The target was human riboflavin kinase.

Target sequence: MRHLPYFCRGQVVRGFGRGSKQLGIPTANFPEQVVDNLPADISTGIYYGWASVGSGDVHKMVVSIGWNPYYKNTKKSMETHIMHTFKEDFYGEILNVAIVGYLRPEKNFDSLESLISAIQGDIEEAKKRLELPEHLKIKEDNFFQVSKSKIMNGH

Starting nanobody, numbered sequentially along the chain: EVQLVESGGGLVQPGGSLTLSCAASGFDISYFDMAWYRQAPGKKRELVAYIRDDGSTNYMKSVKGRFTISRDNAKNSVYLQMNSLRAEDTAVYYCAAVGRFYNFRYWGQGTLVTVSS

Predicted complex (target, then binder):
């Protein structure tokens, strides 16, 4: 992918991904303005990479990039699942994301069981791919080191 | 078991009104965006109205001002008030639970609305 790795950060918002939390797969999401800045040639689909919250550790993640249903394919959505169980709510913290790879195109699902199975499979594949040396380098990128050493305010 | 059950469909004259109801069981709608879709014979299923978990709404252009989506999380239910009905509103109406993560949609069985003289 010409635009990968793609780095972005923004303040964590509530209200998105709450249904996935009920499924045991909570998401940490960006404000619409951050999502609007995604390059046009980053297509919809399932991606993988690295994420951190505030000055916290860097974790593996999967992210679903899709079309916002309200805007007839003119605005994308971005829903990030961080592969870490956080002890407390981090609303208002800075979410730091590096998208490093593409897993697959979107699928339609006609049951909760098939959705959960697909998500679990994507998580396992992402974990494997994130052990490749080229992706491990991004975990240690200065992008994440800067977030650990100072307060981020949209930079 | 996860279920969405639509009701309130029927035959109505042009200019009339109907209220559709959607009762959910087996999951809590307060964690989801909810929507009504419709499918007329020979046509693709299309989004009619959308309501987010925070109560904000969006409508397709042809129903804006005539249809109102609402939710009652305490009753685990979603509604579609349809006013000033037209023949082109004739369709099977489906309630859906909507997740943006993985573009998830879970559908009810549908309720038929017929608008005819």

All structures and binding effects reported here were computed, not measured.

Round 1 tested D53Q in the binder's CDR2. The starting design had no reliable pose on the target, so D53 had no contacts to assign. Predicted binding of the variant was weaker than that of the start, which remained the incumbent. The variant could not be placed with confidence either. The substitution removed a negative charge and lengthened the side chain, but no contact explained the loss.

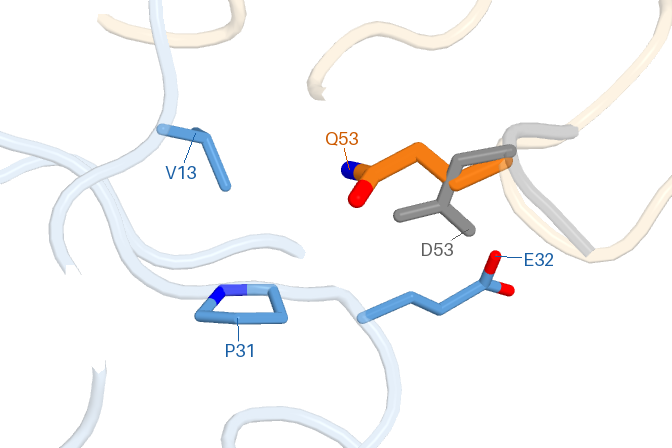
D53Q with the old binder laid onto the new pose, showing the old side chain in gray, the new one in orange and target residues V13, P31 and E32 in blue. These views use one predicted model apiece and draw its polar contacts as dashes; a bond that most other predictions lack is treated as absent in the text.

Round 2 tested F32N/Y50L, replacing aromatic residues in CDR1 and CDR2, neither of which had a defined partner. With both in place, the binder appeared in the model to match the incumbent, and the pair was not kept. The pose remained uncertain, so the tie said little about what either ring might contribute to a formed interface.

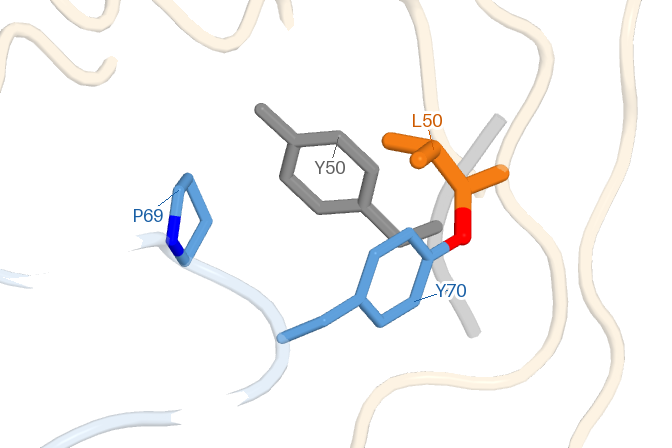
Y50L, shown with target residues P69 and Y70.

Round 3 tested R100M, exchanging a charged CDR3 residue with no assignable contacts for a flexible hydrophobic one. The prediction for this variant was no gain, no loss, and the start stayed the incumbent. Methionine at this position did not give the binder a dependable pose.

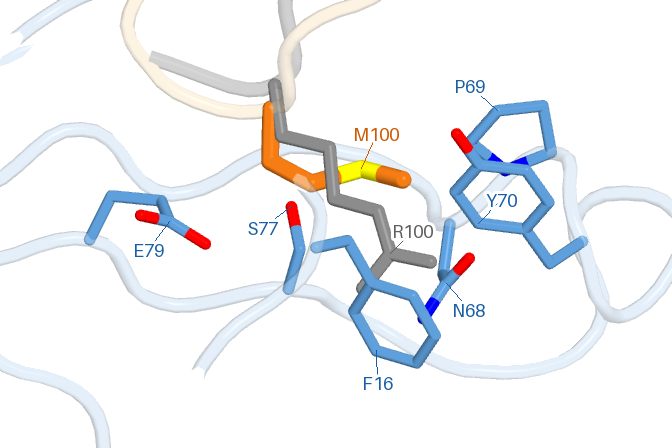
R100M, shown with target residues F16, N68, P69, Y70, S77 and E79.

Round 4 tested N58D/G99I, in CDR2 and CDR3, where neither old residue had an established contact. The model suggested that the pair left affinity far higher than before, and the variant became the incumbent. The binder now had a defined pose, with D58 against target Y70 and I99 grazing target L23, L112 and L115. Further along CDR3, F101 and Y102 lay among largely hydrophobic target residues.

Replacing glycine with a branched side chain restricts the backbone, so I99 may have helped hold those rings in position. D58 may instead, or also, have suited the target loop bearing Y70 and K72. Neither substitution was tested alone, so the credit stayed with the pair.

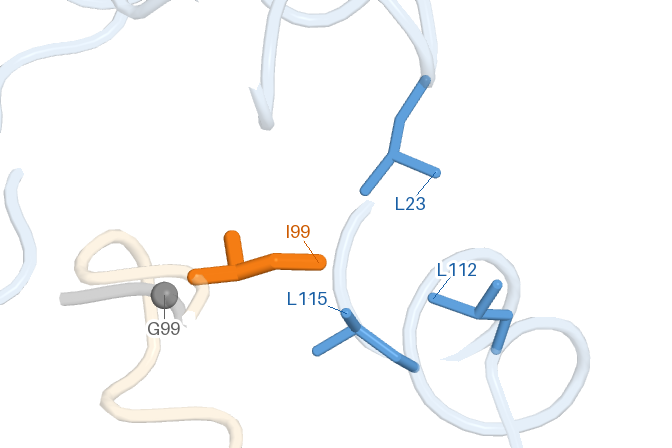
G99I, shown with target residues L23, L112 and L115.

Round 5 tested D28T/F101L. Binder D28 only brushed target Q22, whereas F101 was seated among target S20, I25, T27, S64, E79, H81 and I119. Computed binding of this variant was far weaker than the incumbent's, and it was discarded.

T28 still brushed Q22. L101 kept target I25, T27, E79 and I119 but no longer reached S20, S64 or H81. Binder F104 also came away from target S111 and L112, and new hydrogen bonds elsewhere did not compensate. The likeliest reading was that leucine underfilled a site suited to a broad, flat ring, although the two substitutions were not separated.

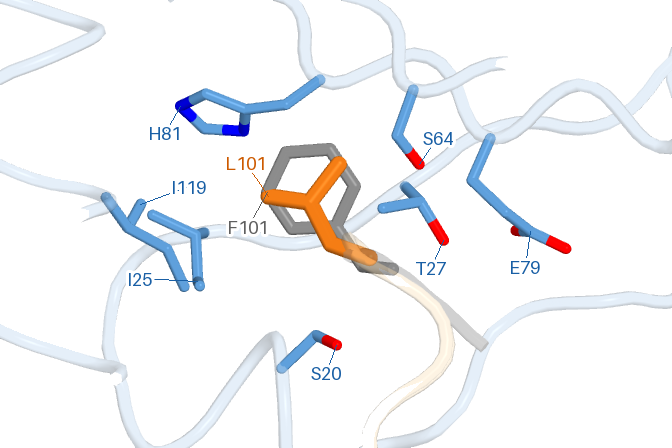
F101L, shown with target residues S20, I25, T27, S64, E79, H81 and I119.

Round 6 tested Y31Q in CDR1. Y31 rested against target Q22 and shared a backbone-to-backbone hydrogen bond with target G19. With Y31Q in place, the binder was predicted to match the incumbent, which was retained. Q31 still lay against Q22 and now hydrogen-bonded to it through its backbone. Binder Y50 and D53 gained hydrogen bonds, while some packing on target P69 and Y70 was lost. These changes may have offset one another, and the ring at 31 seemed dispensable.

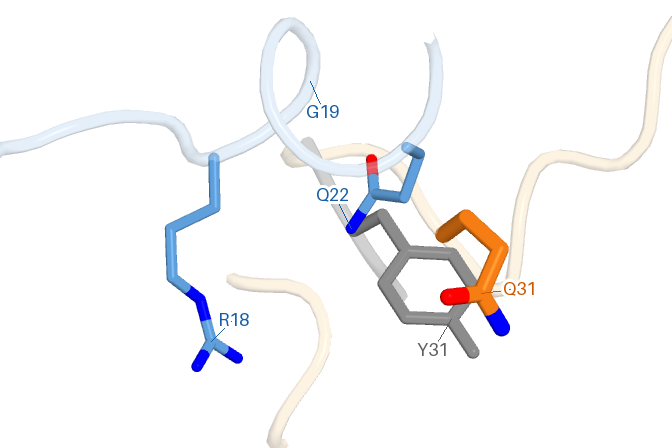
Y31Q, shown with target residues R18, G19 and Q22.

Round 7 tested N103H, at a CDR3 residue in only glancing contact with target S64 and E106. The N103H variant brought neither gain nor loss in the model and was not carried forward. H103 formed a hydrogen bond to the backbone of target W67, but among other shifts, binder D53 lost its salt bridge to target R18. The new bond was apparently part of an even trade across the interface.

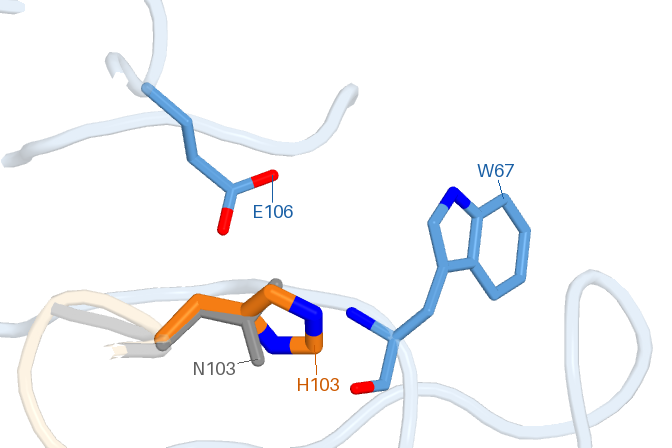
N103H, shown with target residues W67 and E106.

Round 8 tested F101T/Y102L. F101 occupied the site around target I25, T27 and H81. Y102 lay against target I46, S64, F109, L115, I119 and D122, hydrogen-bonding to S64 through its backbone and to D122 through its side chain. The model put affinity far lower than before, and the incumbent stood.

The variant had no credible pose. Threonine is much smaller than phenylalanine, and leucine offers neither tyrosine's ring nor its hydroxyl, so the pair probably removed the binder's main anchor. The share owed to each substitution was unresolved.

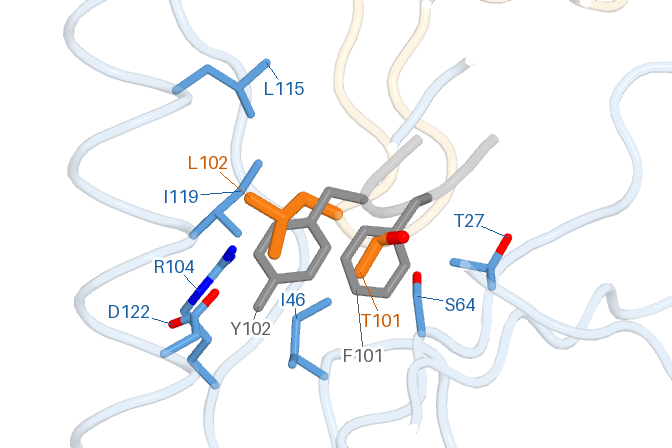
F101T/Y102L, shown with target residues T27, I46, S64, R104, L115, I119 and D122.

Round 9 tested D28T/I99L. Both old residues made only light contact, D28 with target Q22 and I99 with target L23, L112 and L115. The variant's predicted binding was on par with the incumbent's, and it was set aside.

T28 touched Q22 as lightly as before. L99 settled against target F16, G19 and S20, and binder F32 reached F16, while Y31 lost its backbone bond to G19. Position 99 thus seemed not to need isoleucine's particular shape. The presence of D28T in a tie also pointed further toward F101L as the cause of the loss in round 5.

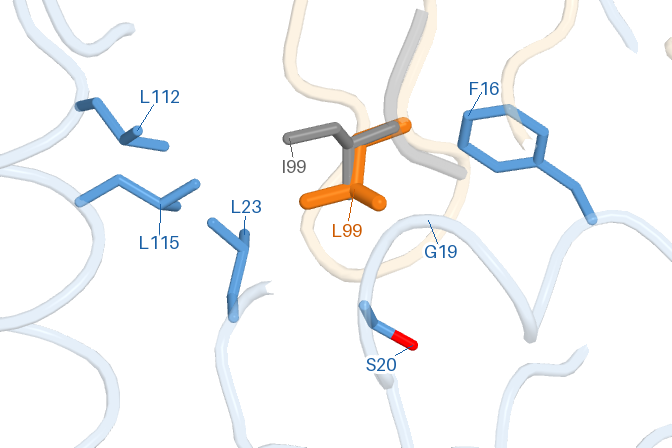
I99L, shown with target residues F16, G19, S20, L23, L112 and L115.

Round 10 tested Y31F/I99F. Y31 had its backbone bond to target G19 and its contact with Q22, and I99 skimmed the target's nearby leucines. With the two phenylalanines in place, the modelled binder appeared to equal the incumbent and did not replace it.

F31 lay against target G19, Q22 and L23, and F99 against S20, L23 and L115. However, the salt bridge from binder D53 to target R18 disappeared, and binder R52 came close to the like charge of target R14. The hydrophobic patch accepted a larger side chain, but any benefit may have been cancelled by poorer electrostatics.

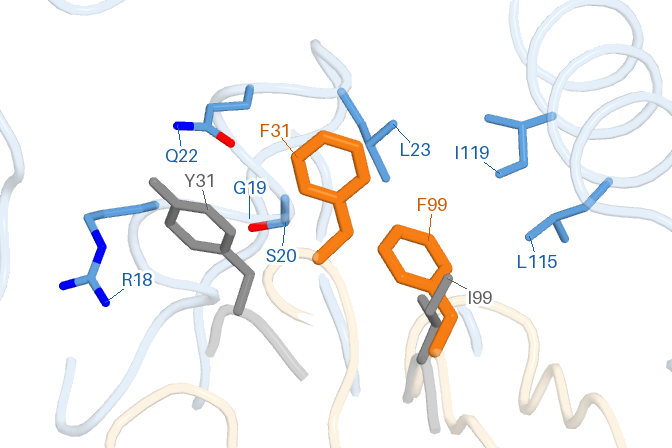
Y31F/I99F, shown with target residues R18, G19, S20, Q22, L23, L115 and I119.

Round 11 tested R100K. R100 lay against target E79 and formed a salt bridge with it. The computed verdict on R100K was no gain, no loss, so the incumbent kept its arginine. K100 contacted target F16 and E79 without the salt bridge. Binder D58 gained a hydrogen bond to target Y70, while L47 lost contact with P69 and Y70. Lysine preserved a long, positive side chain near E79, which may have been sufficient.

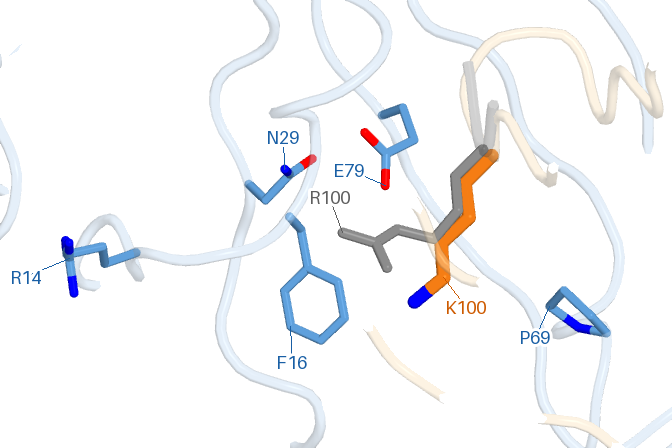
R100K, shown with target residues R14, F16, N29, P69 and E79.

Round 12 tested Y31L, again replacing the tyrosine that touched target Q22 and bonded to the G19 backbone. The model suggested that affinity stayed where it was, and the incumbent was unchanged. L31 kept the Q22 contact and made backbone-to-backbone bonds with target R18 and G19. Binder D33 engaged target Y70 as L47 and Y50 gave up contacts on that loop. Backbone bonds require no particular side chain, which may partly explain the tolerance at 31.

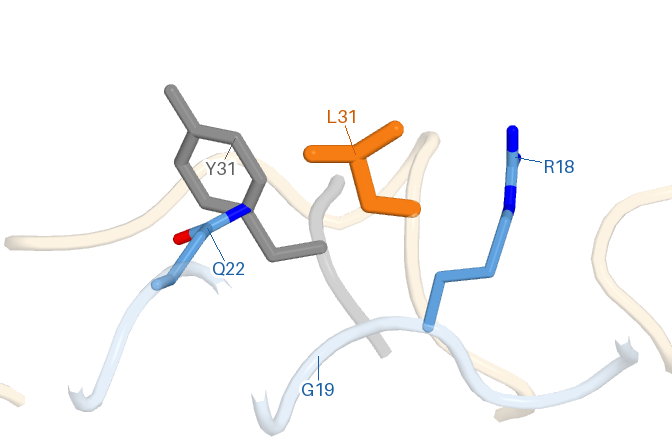
Y31L, shown with target residues R18, G19 and Q22.

Round 13 tested Y31H/Y102T. Y31 sat by target G19 and Q22, while Y102 filled the site lined by target I46, F109, L115 and I119 and bonded to S64 and D122. Binding of this variant was predicted to be far weaker than the incumbent's, and it was dropped.

No trustworthy pose remained. Because position 31 had tolerated several other residues, Y102T was the more likely cause, though histidine at 31 was never tested alone. Threonine has a hydroxyl but was probably too short to fill the site or reach target D122.

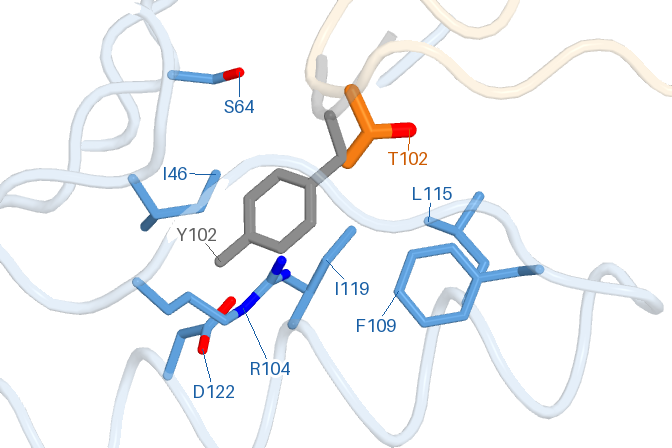
Y102T, shown with target residues I46, S64, R104, F109, L115, I119 and D122.

Round 14 tested R52D, reversing the charge of a CDR2 residue that had no persistent target contact. With R52D in place, the binder was predicted to outbind the incumbent and took its place. D52 just grazed target F16. Binder N103 gained a hydrogen bond to target E106, and F32 lost contact with G19. Removing a bulky cation from the neighbourhood of target R14 might have helped, but the sparse contacts did not establish a reason.

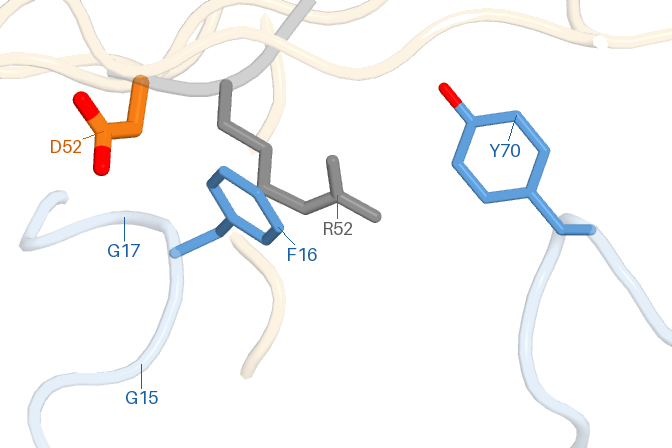
R52D, shown with target residues G15, F16, G17 and Y70.

Round 15 tested D52K/R100K. In the incumbent, D52 grazed target F16, while R100 lay against F16 and E79, with a hydrogen bond to the F16 backbone and a salt bridge to E79. The variant was a keeper, predicted to bind better, and became the incumbent.

The pose shifted. K52 rested on target Y70, and K100 kept only its packing against E79. Binder D58 gained a salt bridge to target K72, F32 regained G19, and I99 moved from G19 to L23, while N103 lost its bond to E106. Since both aspartate and lysine at 52 featured in improvements, a simple charge preference there did not fit. R100K alone had tied in an earlier background, which hinted at a role for K52, but the gain may have needed both substitutions and the altered pose.

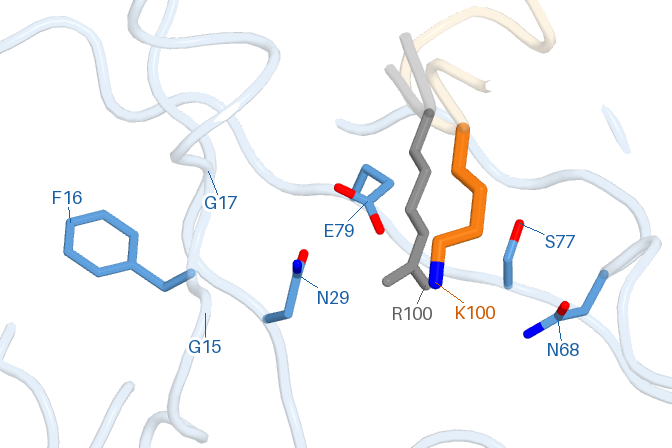
R100K, shown with target residues G15, F16, G17, N29, N68, S77 and E79.

The best design overall was the round 15 variant, R52K/N58D/G99I/R100K relative to the start. It was predicted to bind far better than the starting nanobody, with moderate confidence in the modelled interface.

Final sequence: EVQLVESGGGLVQPGGSLTLSCAASGFDISYFDMAWYRQAPGKKRELVAYIKDDGSTDYMKSVKGRFTISRDNAKNSVYLQMNSLRAEDTAVYYCAAVIKFYNFRYWGQGTLVTVSS

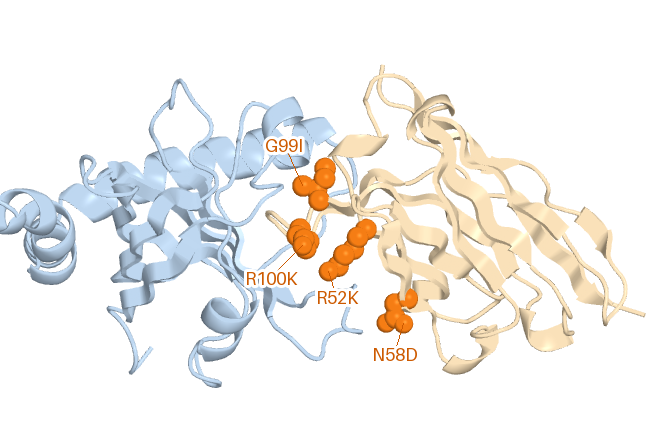
The whole final complex, with the target in pale blue, the binder in pale orange and the side chains that differ from the start as orange spheres.

The predictions favored a binder anchored by CDR3 aromatics. F101 filled the site around target I25, T27 and H81, and Y102 combined packing on target I46, F109, L115 and I119 with hydrogen bonds to S64 and D122. Binder F104, never varied, covered target F109, S111, L112 and L115. Beside this core, the favored designs had a hydrophobic residue at 99, where isoleucine, leucine and phenylalanine all appeared acceptable, and lysine or arginine at 100 near target E79.

In CDR2, the best prediction placed Y50, K52 and D58 against target Y70, with the acidic D58 paired to target K72 and the backbones of binder T57 and Y59 bonded to the same loop. In CDR1, position 31 accepted polar, aliphatic and aromatic side chains. What the predictions most clearly disfavored was replacing the rings at 101 or 102 with smaller side chains, since every variant that did so fared far worse.